# Antibody swaps against a DsrE family protein

An arginine projects from a helix of the target, a DsrE family protein from Imperialibacter, placing a positive charge beside a short strand and a loop of small residues. The binder modelled against this site is an antibody Fv. All structures and binding outcomes here are predictions, with no experimental measurement behind them.

Target sequence: MEHRIVIQVEHYGSGLTARLADMQADLGAANIEVVLHGEAVRALIGDVQLPLVNSIIACQRALRSQQIDPEQLPAGVQVVPSGLAQIVRRQTEGWAYLKL

Starting design: VH: EVQLQESGPSLVKPSQTLSLTCSVTGDSIDNYRRSWIRKFPGNKLEYMGYIVSDDWRYYHPSLKSRISITRDTSKNQYYLQLNSVTTEDTATYYCASNNLEVWGAGTTVTVSS VL: DIVLTQSPATLSVTPGDSVSLSCRASQSVNNNLHWYQQKSHESPRLLIKYASIRVSGIPSRFSGSGSGTDFTLSINSVETEDFGMYFCQQFYGKYVTFGGGTKLEIK

Binder residues are marked HC (heavy chain) or LC (light chain), and unmarked residues belong to the target. Numbering is sequential along each chain. Each variant is made from and compared with the baseline, the best design so far, and swaps carry forward only where stated.

## 1. HC Asn31 to Asp

HC Asn31, in CDR-H1, rests against Val80. Swapping it for aspartate is predicted to be severely damaging. The variant has no reliable docked structure, so the cause is uncertain, but a charge may be costly to bury beside a nonpolar valine.

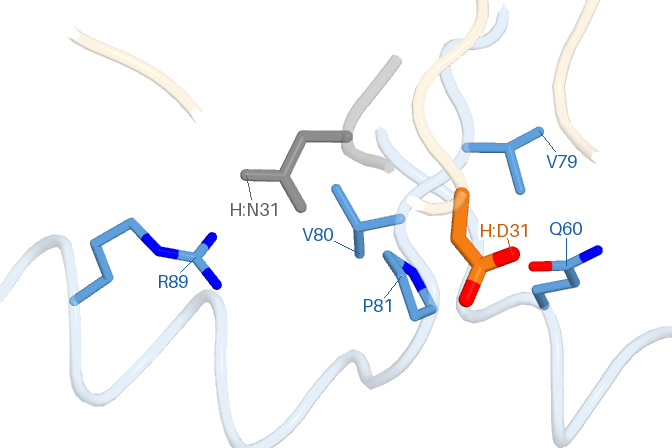
HC Asn31 to Asp is overlaid on the baseline pose, with the old side chain gray, the new one orange, and target residues including Val80, Pro81 and Arg89 blue. Each close-up shows one of several predicted models, with close polar atoms joined by dashes; the text goes by what most predictions agree on, which may be fewer bonds.

## 2. HC Asp30 to Ser and HC Asp55 to His

HC Asp30 lies against Pro81, while HC Asp55, in CDR-H2, forms a salt bridge with Arg64. With both replaced, computed binding goes down sharply, and no dependable pose emerges. Losing the charge pair is a plausible cause, although the two swaps cannot be separated here.

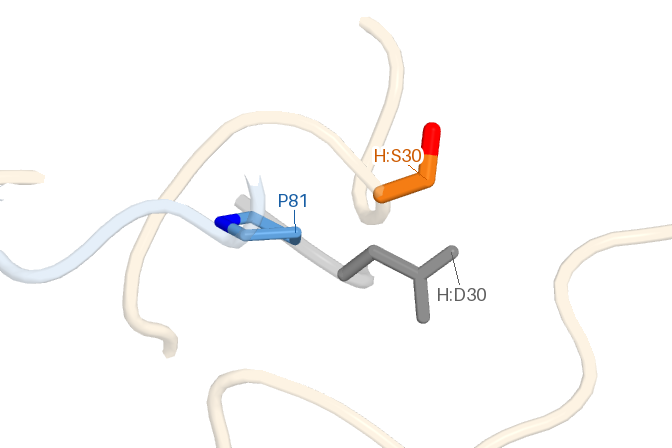
HC Asp30 to Ser is shown beside Pro81.

## 3. HC Asp55 to Trp

This variant changes only the salt-bridge partner of Arg64, replacing a small acid with a bulky indole. It is a far poorer predicted binder and cannot be placed with confidence. Tryptophan can stack against arginine, but here that seems no substitute for a complementary charge.

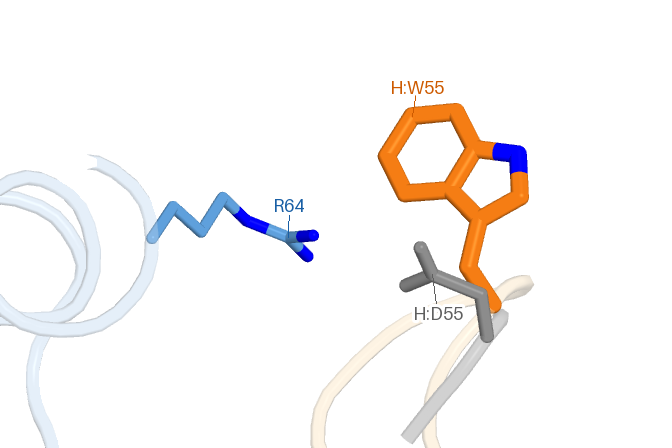
HC Asp55 to Trp is overlaid on the baseline pose near Arg64.

## 4. HC Tyr50 to Leu

HC Tyr50, in CDR-H2, only grazes Pro70. Leucine in its place is predicted to impair binding greatly, leaving the pose unresolved. So slight a contact does not explain the loss; the aromatic ring may instead support neighbouring binder residues.

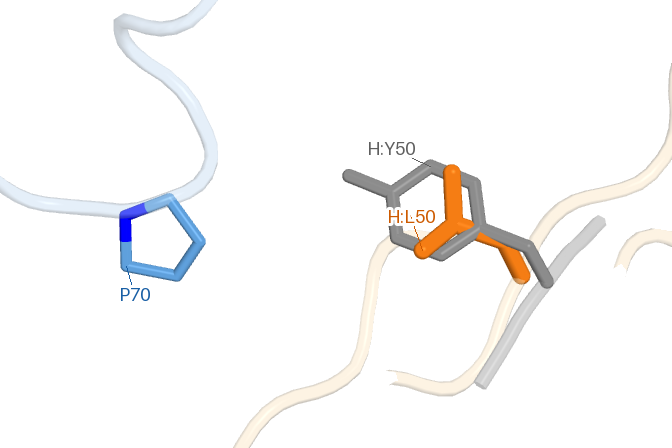
HC Tyr50 to Leu appears with Pro70.

## 5. HC Tyr32 to Arg

HC Tyr32, in CDR-H1, contacts Gln78 and Val80, pairs its backbone with that of Val79, and hydrogen-bonds to Gln86 and Arg90. With arginine here, computed binding falls steeply, and no credible pose remains. The swap probably sacrifices ring packing while bringing a positive charge close to Arg90.

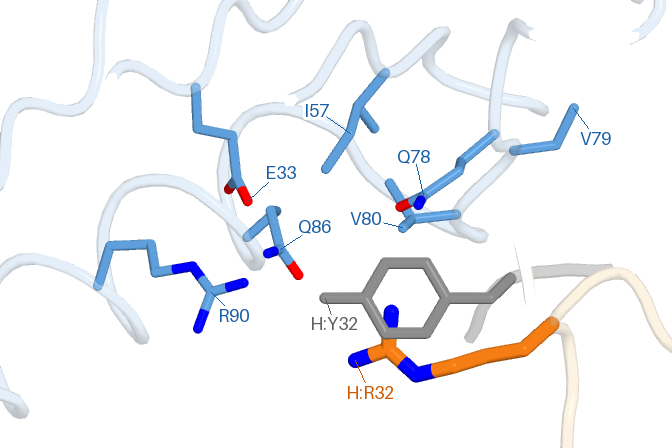
HC Tyr32 to Arg is drawn among residues including Gln78, Val80, Gln86 and Arg90.

## 6. HC Trp56 to Ile

The indole of HC Trp56, in CDR-H2, covers the helical residues Gln60, Leu63 and Pro70. The swap is predicted to be highly damaging and gives no trustworthy complex. Isoleucine is still hydrophobic, which suggests that this patch needs a broad, flat side chain.

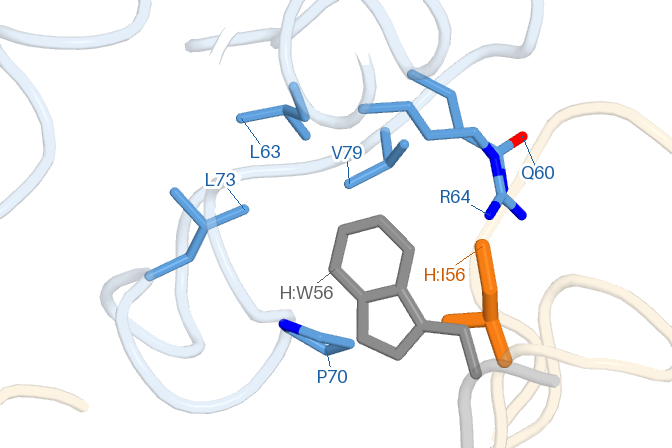
HC Trp56 to Ile is overlaid on the baseline pose near Gln60, Leu63 and Pro70.

## 7. HC Asp55 to Leu and LC Lys49 to Pro

HC Asp55 pairs with Arg64, and the framework residue LC Lys49 touches Asn54 and hydrogen-bonds to its backbone. The double variant is a much poorer predicted binder, with no settled pose. Leucine cannot form the salt bridge, and proline may distort the framework; either or both could be responsible.

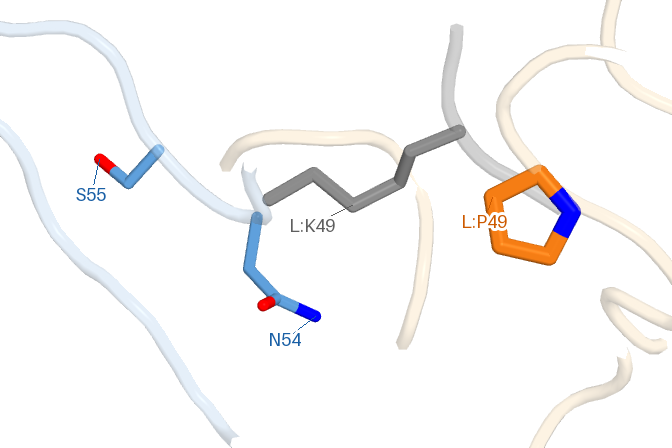
LC Lys49 to Pro is shown with Asn54 and Ser55.

## 8. HC Asp30 to Ser and HC Ser53 to Gln

HC Asp30 contacts Pro81, and HC Ser53, in CDR-H2, hydrogen-bonds to Gln60 and Arg64. Together, the swaps are predicted to impair binding.

HC Ser30 hardly reaches Pro81, while HC Gln53 lies against Gln60 and Pro81 without the serine's hydrogen bonds. HC Tyr32 also loses its backbone bond to Val79. These polar losses may outweigh the new packing, though neither swap is isolated.

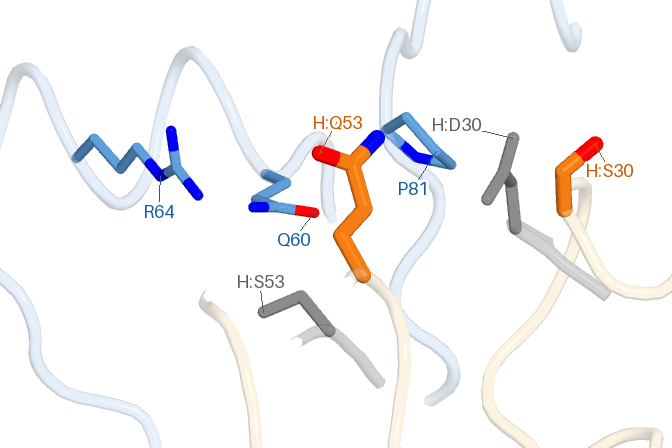
HC Ser53 to Gln and HC Asp30 to Ser appear with Gln60, Arg64 and Pro81.

## 9. HC Arg33 to Gln

HC Arg33, in CDR-H1, hydrogen-bonds to the backbones of Pro74 and Val77, touches Ala75 and Gln78, and bonds to Gln78 through its own backbone. The swap is predicted to be advantageous, and this variant becomes the baseline.

HC Gln33 stays against Gln78 and bonds to the Val79 backbone through both main chain and side chain. Nearby, HC Tyr32 gives up its Val79 bond and gains packing with Gln86, while HC Asn31 trades Val80 for Arg89. The shorter, neutral amide probably suits the strand's exposed backbone better.

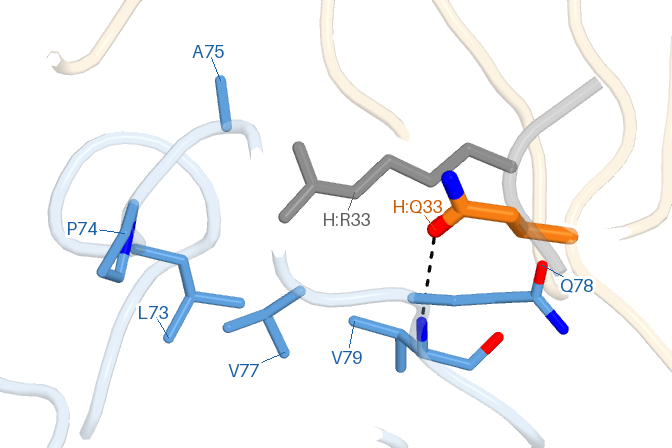
HC Arg33 to Gln is shown along residues including Pro74, Val77, Gln78 and Val79.

## 10. HC Tyr50 to Ser

In this baseline, HC Tyr50 brushes Pro70, Leu73 and Val79. Serine sends computed binding down sharply.

The new residue makes no lasting target contact, HC Gln33 loses its side-chain bond to Val79, and HC Trp56 loses contact with the same valine. Together with the leucine result, this suggests that the tyrosine ring holds its neighbours in position.

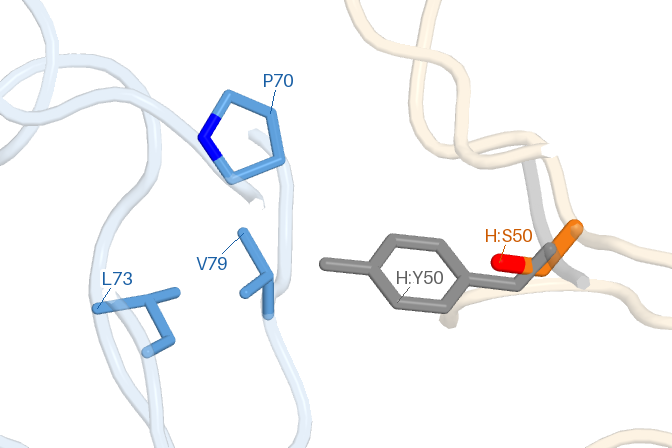
HC Tyr50 to Ser appears with Pro70, Leu73 and Val79.

## 11. HC Trp56 to Phe

HC Trp56 now spans Gln60, Leu63, Arg64, Asp69, Pro70 and Val79. Phenylalanine is predicted to be tolerated, though the baseline keeps tryptophan. The smaller ring still reaches Gln60, Leu63, Pro70 and Val79, so an aromatic face seems to supply what isoleucine lacks.

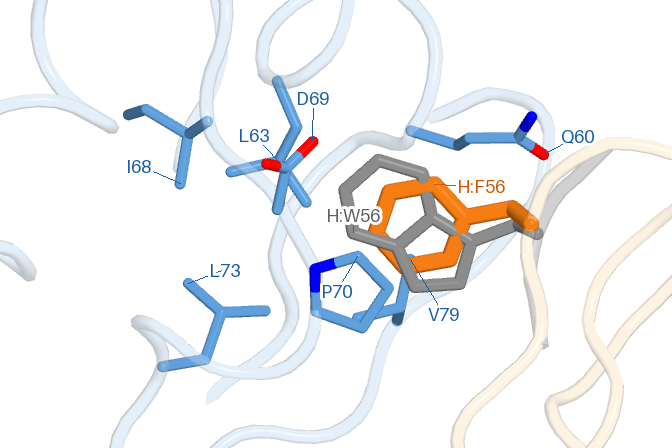
HC Trp56 to Phe is drawn among residues including Gln60, Leu63, Pro70 and Val79.

## 12. LC Tyr92 to Met

LC Tyr92, in CDR-L3, has no persistent target contact in this baseline. Computed binding is essentially unchanged with methionine, and the swap is not retained. LC Met92 only skims Pro74, consistent with a peripheral position.

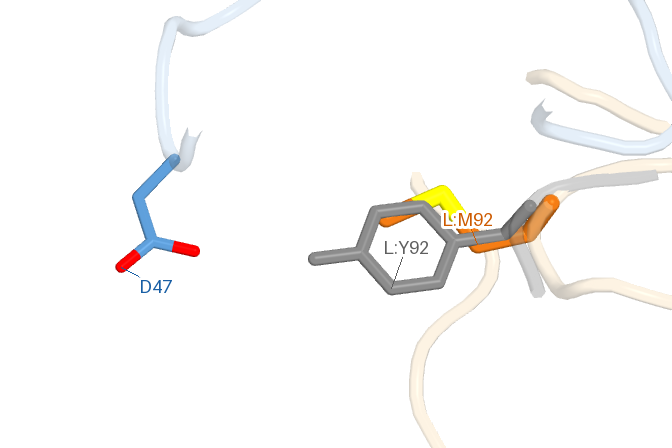
LC Tyr92 to Met is shown with Asp47.

## 13. HC Trp56 to Gln

A flexible polar side chain replaces the indole that covers Leu63, Pro70, Val79 and their neighbours. The swap is predicted to impair binding severely, and no reliable pose is found. Of the residues tried here, only the aromatics sustain predicted binding, probably by covering this largely nonpolar patch.

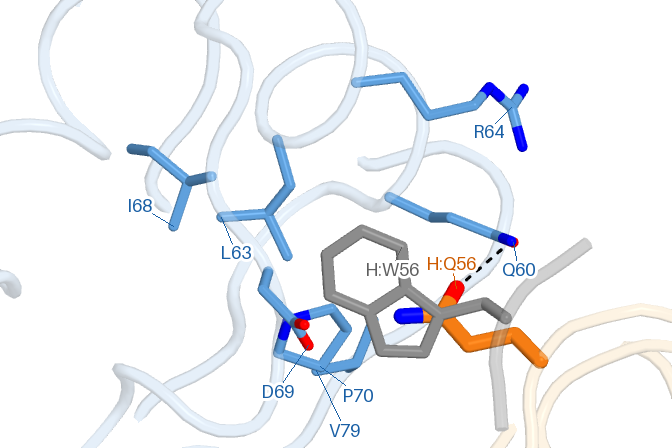
HC Trp56 to Gln appears with residues including Leu63, Arg64, Pro70 and Val79.

## 14. HC Asn31 to Gln

HC Asn31 now lies against Arg89 and hydrogen-bonds to it through both backbone and side chain. Lengthening the amide is predicted to be neutral, so asparagine stays.

HC Gln31 keeps the packing and the backbone bond but lacks the side-chain bond, which thus appears dispensable. A neutral amide may suit this position better than an acid, although the aspartate result comes from an earlier baseline.

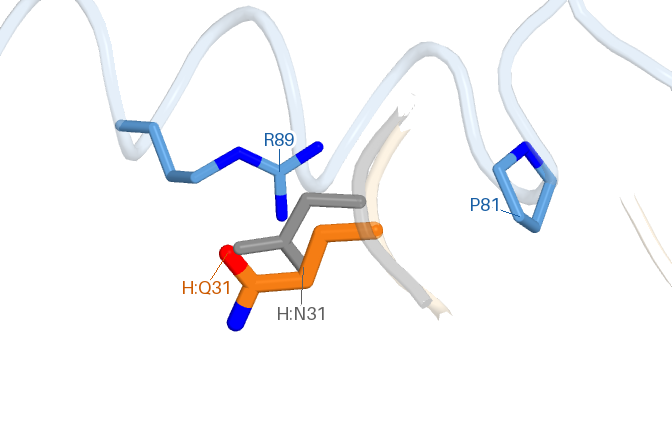
HC Asn31 to Gln is shown with Pro81 and Arg89.

## 15. LC Phe91 to Asn

LC Phe91, in CDR-L3, sits against Ala75 and Gly76 and shares a backbone hydrogen bond with Gly76. Computed binding goes up with asparagine, and the swap enters the baseline.

LC Asn91 makes the same contacts, while LC Lys49 loses its hold on Asn54, so the contacts do not explain the gain. A smaller polar group may fit more easily beside the loop's backbone.

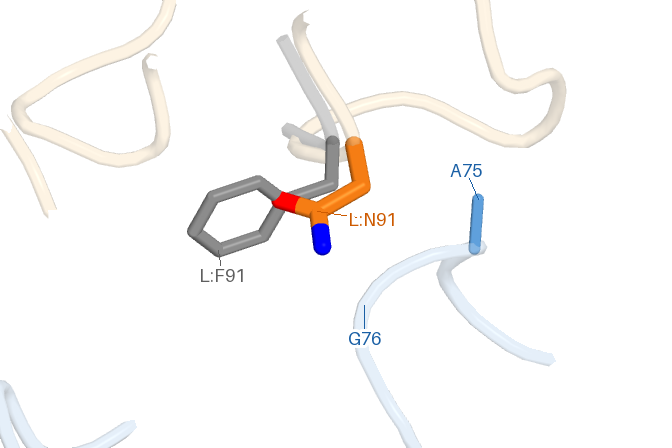
LC Phe91 to Asn is drawn beside Ala75 and Gly76.

## 16. LC Asn32 to Phe and LC Tyr95 to Arg

LC Asn32, in CDR-L1, makes no stable target contact, and LC Tyr95, in CDR-L3, only brushes Ala75. This variant is a better predicted binder, and both swaps carry forward.

LC Phe32 settles against Leu50 and Ile56, LC Arg95 remains marginal at Ala75, and LC Lys94 gains contact with Gln72. The new hydrophobic packing is a plausible reason, but neither swap can be credited alone.

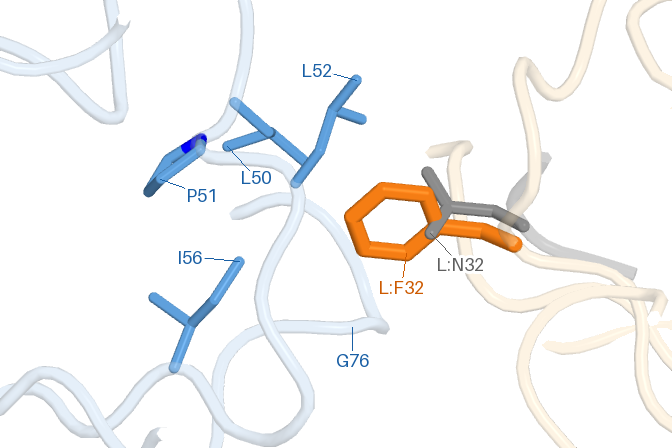
LC Asn32 to Phe appears with residues including Leu50, Leu52 and Ile56.

## 17. LC Asn91 to Gly

This swap removes the side chain that rests on Ala75 and Gly76. It is predicted to be damaging, and asparagine is kept.

The backbone bond to Gly76 survives, but the packing disappears, and HC Tyr58 loses contact with Pro70. The position seems to favor a modest side chain over either a large ring or none; glycine may also loosen the loop.

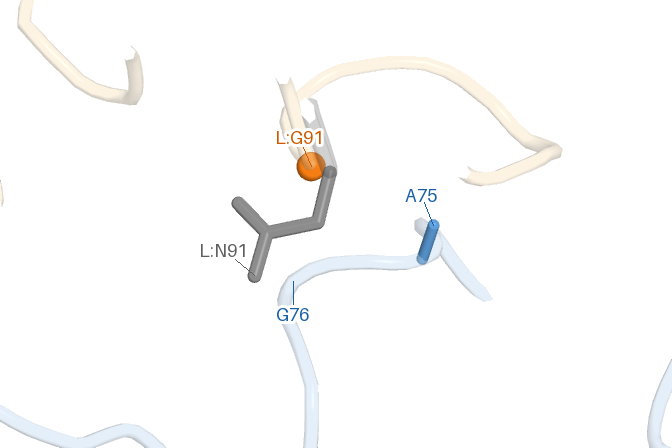
LC Asn91 to Gly is shown beside Ala75 and Gly76.

## 18. HC Asn98 to Gln

HC Asn98, in CDR-H3, makes only glancing contact with Gln78. Glutamine leaves computed binding about level and is not adopted. HC Gln98 has no consistent target contact, and HC Asn99 loses its backbone bond to Gln78, suggesting that these interactions contribute little.

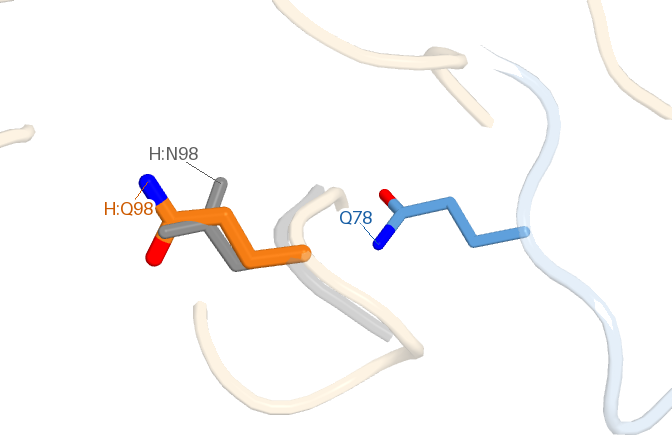
HC Asn98 to Gln appears with Gln78.

## The resulting design

The best design overall is variant 16, which combines HC Arg33 to Gln, LC Phe91 to Asn, LC Asn32 to Phe and LC Tyr95 to Arg. It is a far better predicted binder than the starting design, and its interface is modelled with confidence.

Final design: VH: EVQLQESGPSLVKPSQTLSLTCSVTGDSIDNYQRSWIRKFPGNKLEYMGYIVSDDWRYYHPSLKSRISITRDTSKNQYYLQLNSVTTEDTATYYCASNNLEVWGAGTTVTVSS VL: DIVLTQSPATLSVTPGDSVSLSCRASQSVNNFLHWYQQKSHESPRLLIKYASIRVSGIPSRFSGSGSGTDFTLSINSVETEDFGMYFCQQNYGKRVTFGGGTKLEIK

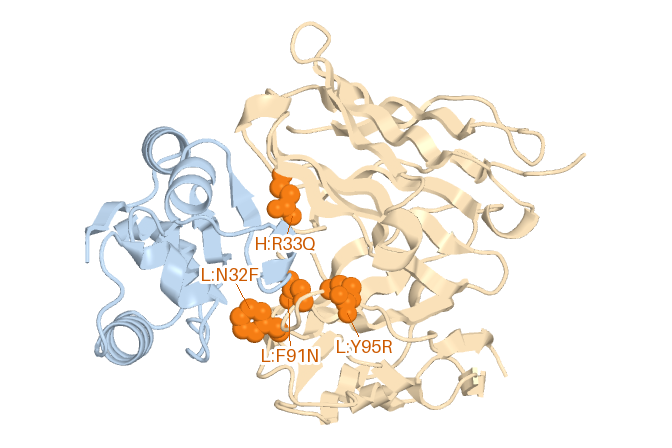
The final complex is shown with the target pale blue, the binder pale orange, and side chains that differ from the start as orange spheres.

## What the target wants from a binder

At the target's helices, the predictions favor an acid at HC 55 to pair with Arg64 and an aromatic ring at HC 56 over Leu63 and Pro70. They also favor tyrosine at HC 50, apparently as support, and less certainly a small hydrogen-bonding residue at HC 53.

Along the strand, they favor glutamine at HC 33 to meet the Val79 backbone, alongside tyrosine at HC 32 near Gln86 and a neutral amide at HC 31 against Arg89. On the light chain, asparagine at LC 91 suits Ala75 and Gly76. Phenylalanine at LC 32, facing Leu50 and Ile56, is favored in combination with arginine at LC 95.

The predictions argue against aspartate at HC 31, arginine at HC 32, losing the acid at HC 55, nonaromatic residues at HC 50 or HC 56, and glycine at LC 91.